# Reshaping a minibinder against a heavy-metal-associated domain

The target, a heavy-metal-associated domain-containing protein from a Gemmatimonadaceae bacterium: MPRFVTVARIAGMRSVHCTRAVYTALASLEGVATVDVVIGQATIEHDGRATEPAIRGGVELAGYELLETSEERQRTLPLL

The starting binder, 88 residues long: SRAHRDEMARQFMEMPPDEFERFIRNLARNPQSEAARRFVDAIADSEQADEVLDYVLDFARSTRDEELKRAAEEFARRLAEVIRRKRS

The predicted pose of the binder on its target:
Amino acid sequence: MPRFVTVARIAGMRSVHCTRAVYTALASLEGVATVDVVIGQATIEHDGRATEPAIRGGVELAGYELLETSEERQRTLPLL
Amino acid sequence: SRAHRDEMARQFMEMPPDEFERFIRNLARNPQSEAARRFVDAIADSEQADEVLDYVLDFARSTRDEELKRAAEEFARRLAEVIRRKRS
């Protein structure tokens, strides 16, 4: 099955304390497998349902602004 | 997974006060947004759903900020409704 990794650049994160709120909001999105948050950036592994609008909604819920996303589709191992 | 939702719910309760208050206000400001609805649903699916409900209700009782109190009560009401629906 295809998996996706999306890197989100986030404005307004001033300290390590901000990462917990961003993690909490993004981890609640449908289809998310993992979320890794550092100051200014979140890396999200998902099944395709963590779209840019969904990620923007989560980032704004946490109180911050989404600047841009970059998404890559991960390949699965050959079944044959 | 359940473990992923359980960790998210624990992180919510461990937010620093300023971040928690902002999060609660944001939930109340746009309660019909997909993000707000998704968050409540994710908490309700966690093992910590009842603990989160108690945590937010305790916050609502202790805060002197009427806006935060109303925001926390609204979140708690919605969370309780979703918990009840999932268990019926």

The site lay mainly on two target helices, one spanning H17 to S28 and the other G57 to A62, with neighboring loop and strand residues. Three binder helices and a loop faced it. Binding was never measured; every structure and effect here came from a prediction model. All swaps were in the binder, and the partners named for them belong to the target.

## Around target R20 and T24

The first mutant combined Q11K, F12H and E14Q. Q11 had hydrogen-bonded to target R20 and touched Y23, F12 had rested on T24, and E14 had formed a salt bridge with R20. Of the two designs, the start was by far the better predicted binder. No reliable pose emerged; a more polar ring over T24 may have contributed.

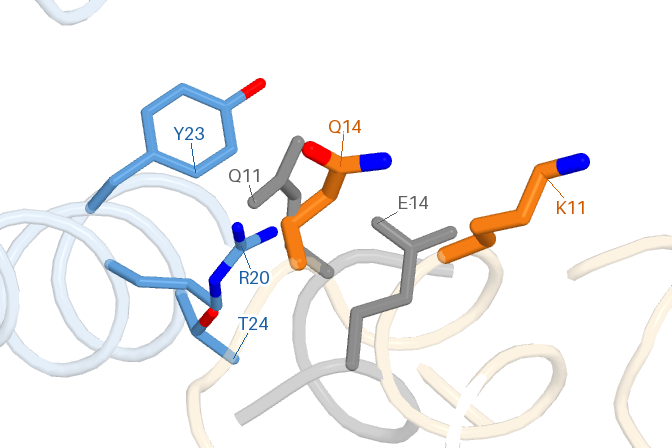
E14Q and Q11K near target R20, Y23 and T24, overlaid on the earlier pose, with old side chains gray, new ones orange and target residues blue. Dashes in these pictures mark polar contacts in a single prediction; only those that persist from model to model count as bonds in the text.

Next, Q11M, F12Y and R22Y replaced contacts with target R20 and Y23, T24, and Y64, respectively. The predicted outcome was a steep decline in binding. The model could not place the binder confidently, leaving the cause open.

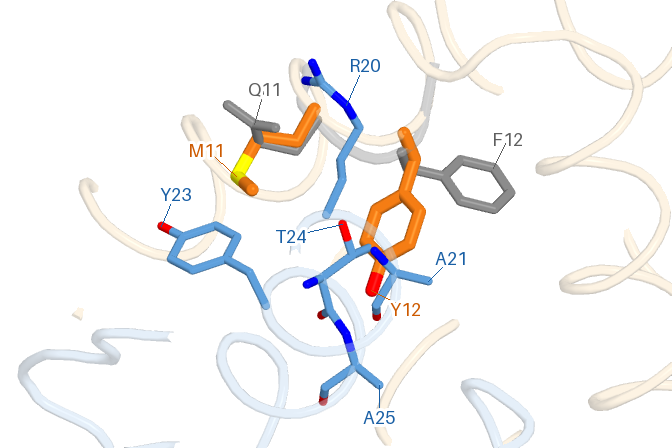
Q11M and F12Y near target R20, Y23 and T24, overlaid on the earlier pose.

E14I, F23I and F39W altered the partner of target R20 and two phenylalanines: F23 had lain across target A21, A25, L61 and A62, and F39 across T24, S28 and L61. The computed binding call was a large loss, without a dependable pose. Branched isoleucine perhaps could not cover the same surface as F23.

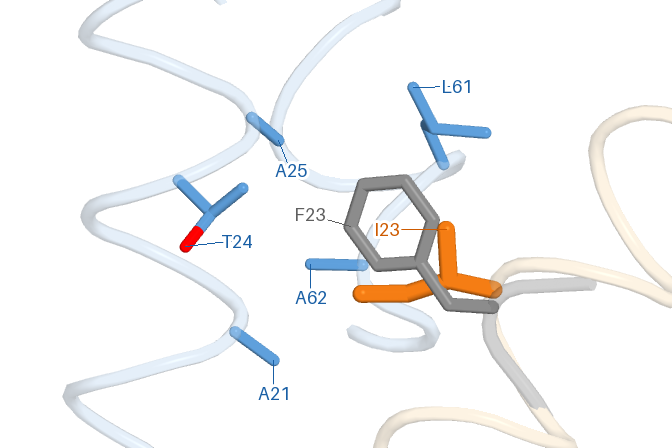
F23I near target A21, A25, L61 and A62, overlaid on the earlier pose.

E7R, Q11N and F39V followed. E7 had only grazed target Y23, Q11 had met R20 and Y23, and F39 had covered T24, S28 and L61. Calculations indicated that this set favored complex formation, and it became the running best. R7 now lay against Y23, N11 kept the R20 hydrogen bond, and V39 hardly reached the target. Arginine suits aromatic neighbors, though no swap could be credited alone.

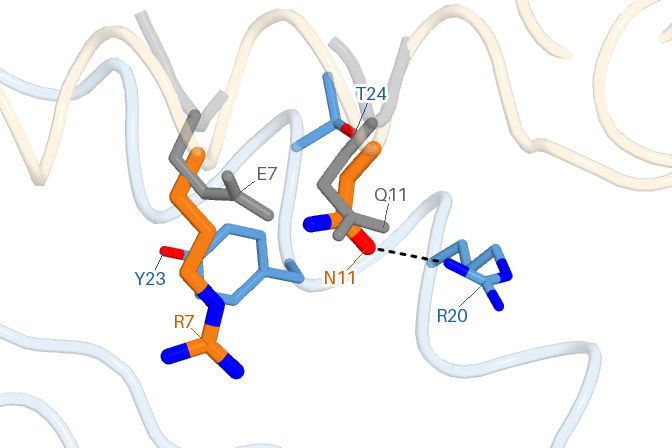
Q11N and E7R beside target R20, Y23 and T24.

## From target H17 across to L61

R7E, P16E and L27A changed residues touching target Y23, H17 and L61, respectively. This mutant was expected to bind less tightly than the running best. E7 and E16 kept those partners, but A27 scarcely reached L61 and binder F23 lost target A25 and A62, suggesting looser hydrophobic packing.

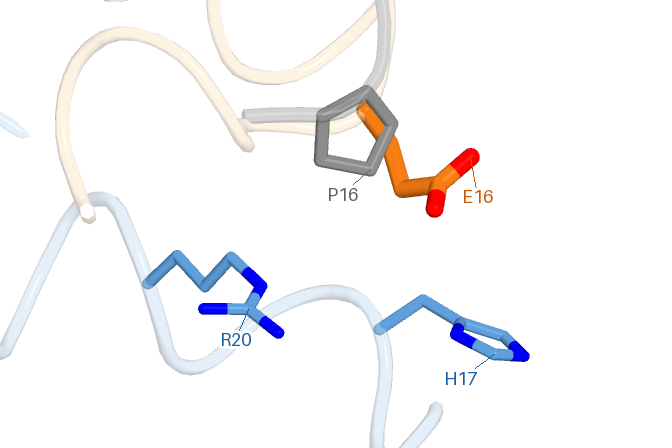
P16E beside target H17 and R20.

E14K, F23S and N26G replaced the partner of target R20, the ring spanning both target helices, and an asparagine hydrogen-bonded to the L61 backbone. Of the two, the running best was predicted to bind far better. No credible pose resulted; serine and glycine probably left too little to pack with.

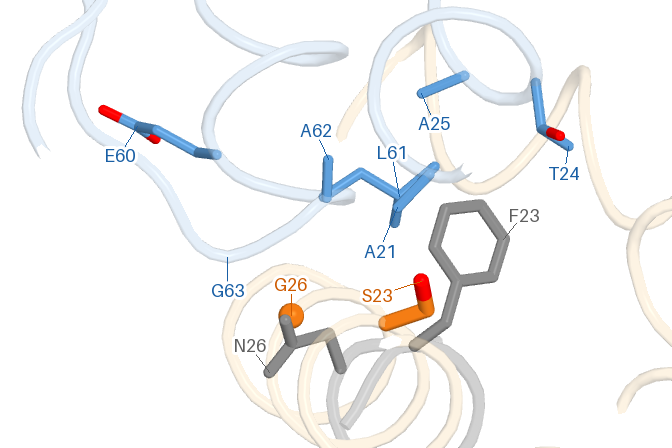
F23S and N26G near target A21, A25, L61 and A62.

M8N, A36E and R38K came next. M8 had covered target T24 and A27, A36 had brushed L61, and R38 had touched S28 and L29 while pairing with E30. The modelled outcome was a sharp drop in binding. K38 kept the salt bridge and E36 stayed peripheral, while N8 hydrogen-bonded to S28 but left T24. Losing methionine's nonpolar cover was one plausible cost.

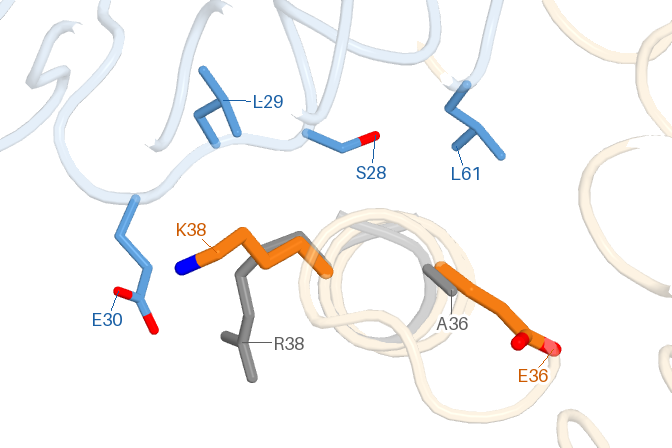
R38K and A36E near target S28, E30 and L61.

F12W, E19K and F23L changed the ring on target T24, a hydrogen-bond partner of Y64, and the ring between the target helices. The predicted call was a heavy loss of binding. The pose was uncertain, but both rings may have needed phenylalanine's particular shape.

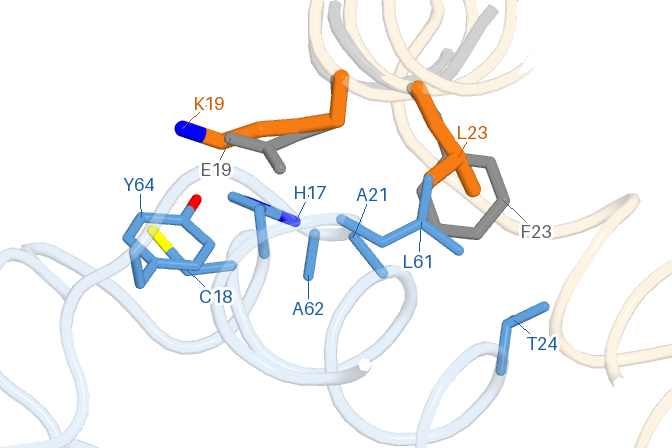
F23L and E19K near target A21, L61 and Y64, overlaid on the earlier pose.

F12M and E14R replaced residues that had packed and hydrogen-bonded at target T24 and R20, respectively. Calculations indicated that the pair strongly disfavored complex formation. M12 barely reached T24, and R14 touched R20 without a salt bridge. Lost ring packing offered a likely explanation, though the swaps were not separated.

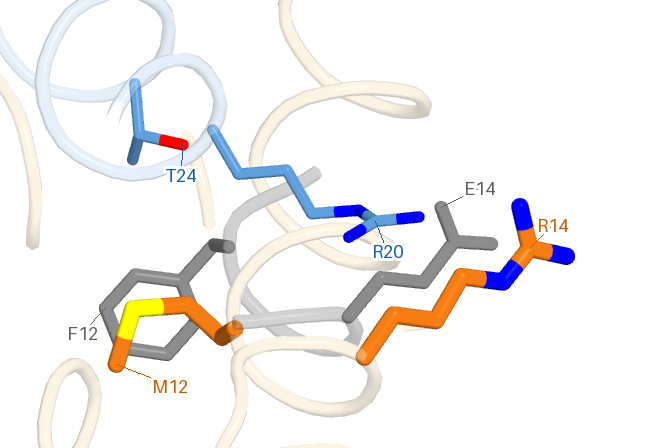
E14R and F12M beside target R20 and T24.

## Around target A27 and S28

H4L and R38N altered one edge of the interface. H4 had touched target A27 and V32 and hydrogen-bonded to the A27 and A33 backbones; R38 had met S28, L29 and E30. The mutant was expected to bind more tightly, and became the running best. L4 kept the nonpolar contacts, while N38 touched only S28. Leucine plausibly suited the alanine and valine, and the pair evidently could spare those hydrogen bonds and the E30 salt bridge.

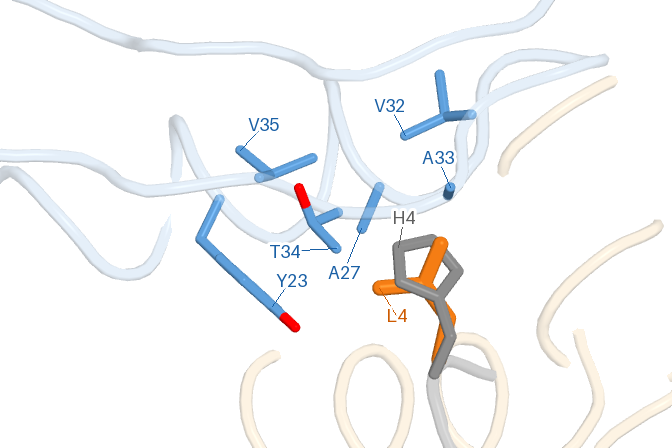
H4L near target A27, V32 and A33.

L27F and A42I enlarged residues resting on target L61 and S28. Of the two, the running best was much the stronger predicted binder. F27 only skimmed L61, I42 stayed on S28, and binder F23 lost target A25. Added bulk may have disturbed the fit.

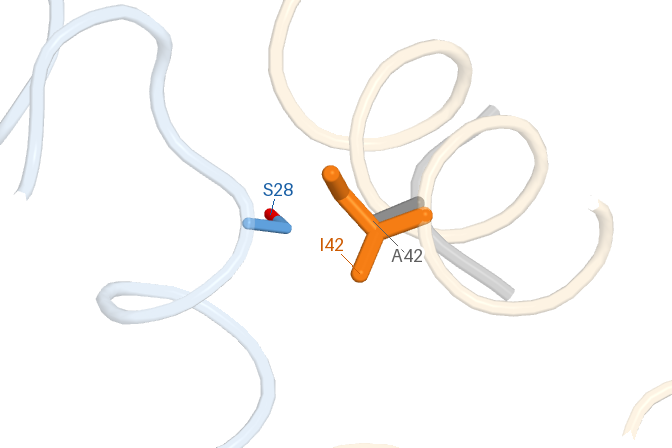
A42I against target S28.

L4Q, E19I and L27F replaced contacts with target A27 and V32, Y64, and L61. The predicted outcome was essentially no change in binding, so the running best stayed. Q4 hydrogen-bonded to the A27 and V32 backbones, I19 settled against H17 and C18, and F27 again skimmed L61. Unless these gains masked a cost of L27F, A42I had probably caused the previous loss.

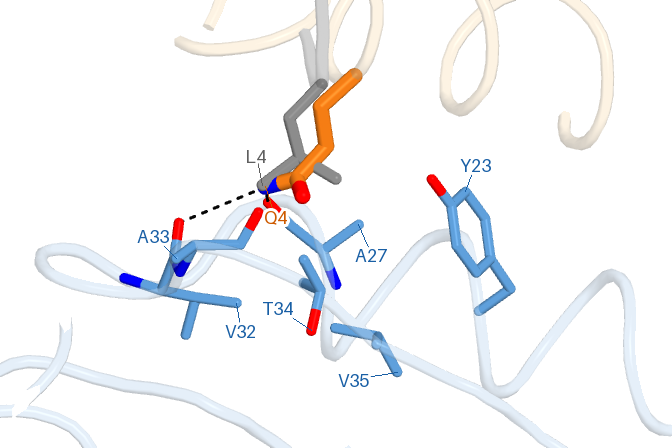
L4Q near target A27, V32 and A33.

## Across both target helices

F12Y, R22Y and N26H changed the ring on target T24 and the hydrogen-bond partners of Y64 and the L61 backbone. The computed call was a major loss of binding, with no trustworthy pose. F12Y and R22Y had shared an earlier decline, so either remained a suspect.

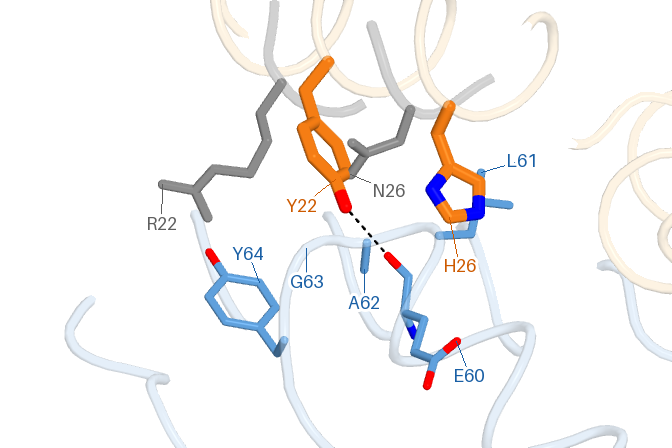
R22Y and N26H near target L61 and Y64.

M15K and L27Y replaced a loop methionine lying over target R20, A21 and T24, and the leucine on L61. Calculations indicated that they greatly disfavored the complex. K15 hydrogen-bonded to T24 and Y27 hardly met L61, while binder F12 lost its backbone bond to T24 and F23 left A21. A charge here probably disrupted the nonpolar center.

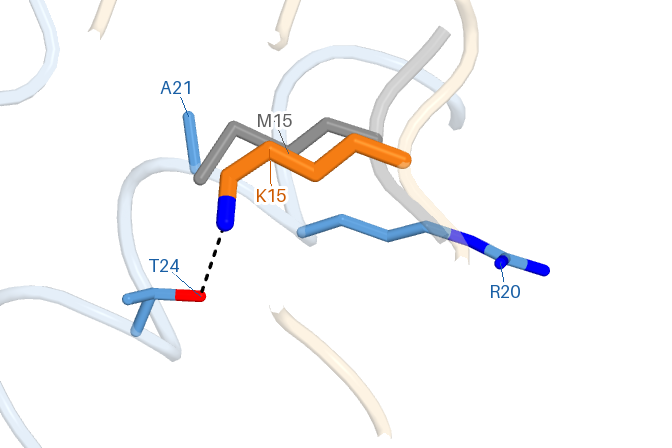
M15K beside target R20, A21 and T24.

L4Y, M15E and N38Q changed residues on target A27 and V32, the R20 to T24 stretch, and S28. The mutant was expected to bind far less tightly than the running best. Its placement was unreliable, but the result fitted the idea that binder position 15 tolerated neither charge.

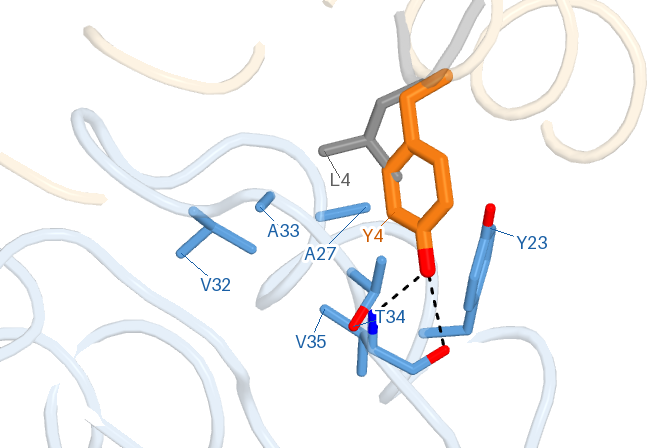
L4Y near target A27 and V32, with Y23 and A33 also drawn.

F12Y, A35W and A42Q enlarged residues touching target T24, G57 and L61, and S28. Of the two, the running best was predicted to bind much better. No convincing pose appeared. Glycine lets a partner approach closely, so tryptophan may have lacked room, although the other swaps were also suspect.

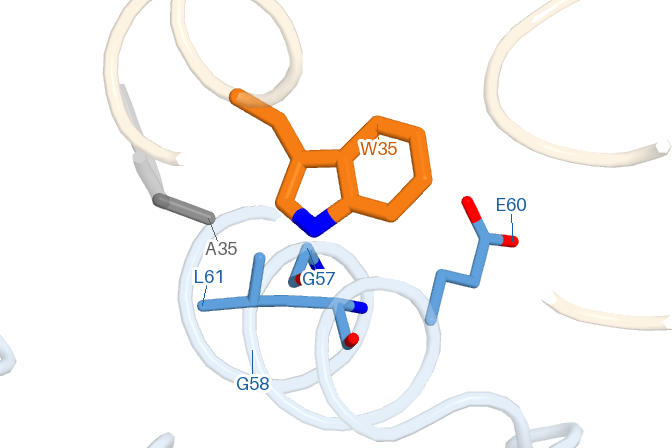
A35W near target G57, G58 and L61.

## Target R20, Y64 and their neighbors

E14K, E19R and L27Y replaced the salt bridge to target R20, a hydrogen bond to Y64, and packing on L61. The modelled outcome was about unchanged binding, and the running best was kept. K14 still touched R20, R19 bonded to Y64 while binder R22 let go, and Y27 grazed L61. The salt bridge thus looked dispensable, and M15K looked the likelier source of the earlier loss with L27Y.

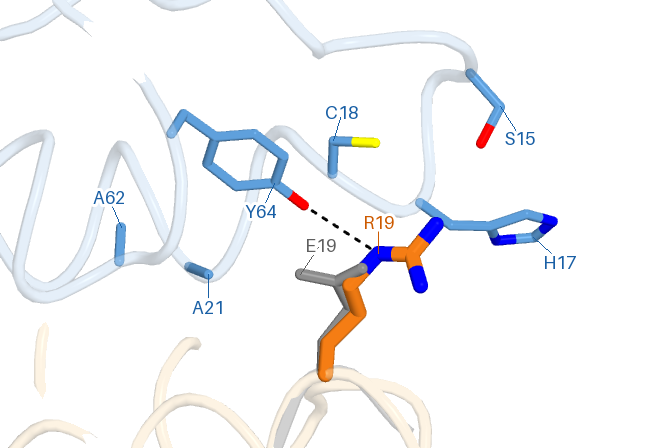
E19R near target H17, C18 and Y64.

F12Q, E14D and E19I changed the partners of target T24, R20 and Y64. The predicted call was a large loss of binding. Q12 and D14 barely reached their partners, I19 met H17 and C18, and binder M15 slipped off T24. Since E19I and a charge reversal at 14 had appeared in neutral mutants, F12Q was the likeliest cause.

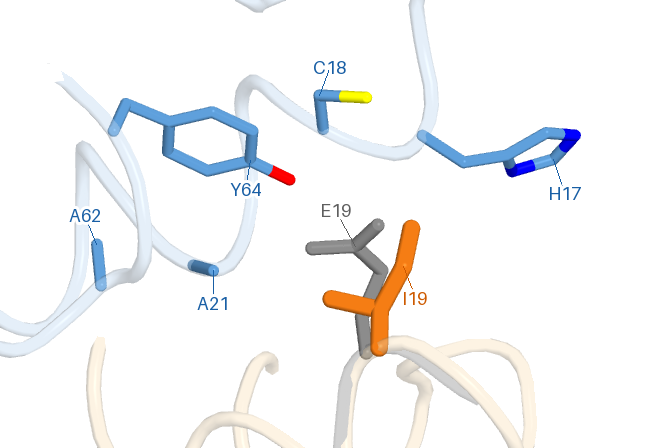
E19I near target H17, C18 and Y64.

F23D, L27M and N38Q replaced the ring bridging the target helices and the contacts with L61 and S28. Calculations indicated that the set heavily disfavored complex formation. No pose was secure; burying aspartate against alanines and leucine would probably be costly.

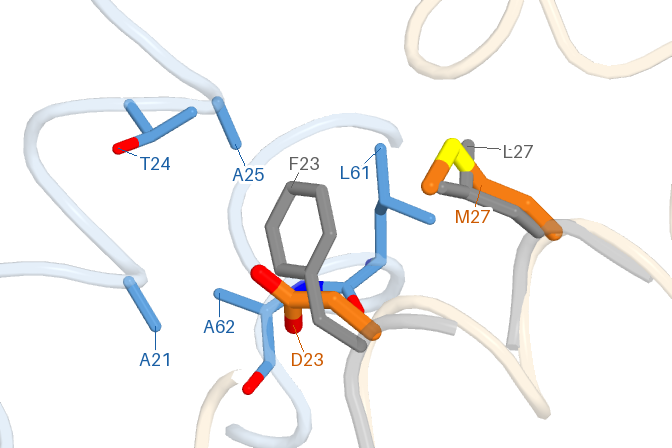
F23D and L27M near target A21, A25, L61 and A62, overlaid on the earlier pose.

## What the target wants

The best design carried H4L, E7R, Q11N, R38N and F39V. It had a confidently modelled interface and was predicted to bind far better than the start.

Its sequence: SRALRDRMARNFMEMPPDEFERFIRNLARNPQSEAARNVVDAIADSEQADEVLDYVLDFARSTRDEELKRAAEEFARRLAEVIRRKRS

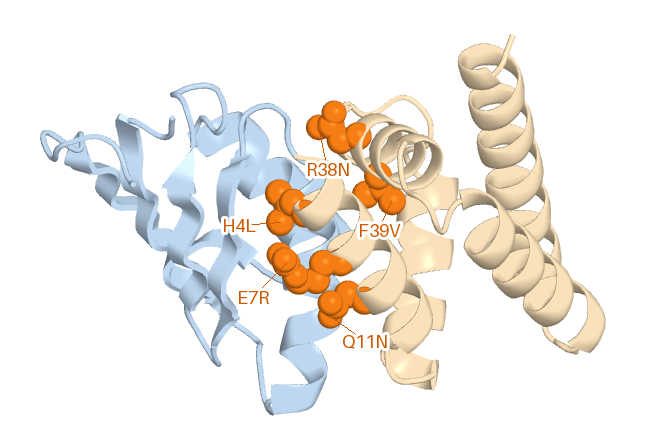
The final complex, with the target pale blue, the binder pale orange and side chains differing from the start as orange spheres.

The predictions favored a nonpolar center: binder F12 on target T24, F23 across A21, T24, A25, L61 and A62, and methionines at 8 and 15 beside T24. Every mutant replacing one of these fared far worse, though always with other swaps present. Small alanines at binder 35 and 42 appeared to suit target G57 and S28.

At the rim, the predictions favored binder R7 and N11 against target Y23, L4 against A27 and V32, and the smaller N38 and V39, each as part of a set. Binder positions 4, 14, 19 and 27 accepted some variety, and salt bridges to target R20 and E30 seemed optional. The changes to avoid, by these predictions, were reshaping either central phenylalanine, putting polar or charged groups in place of the methionines, and adding bulk at binder 35 or 42.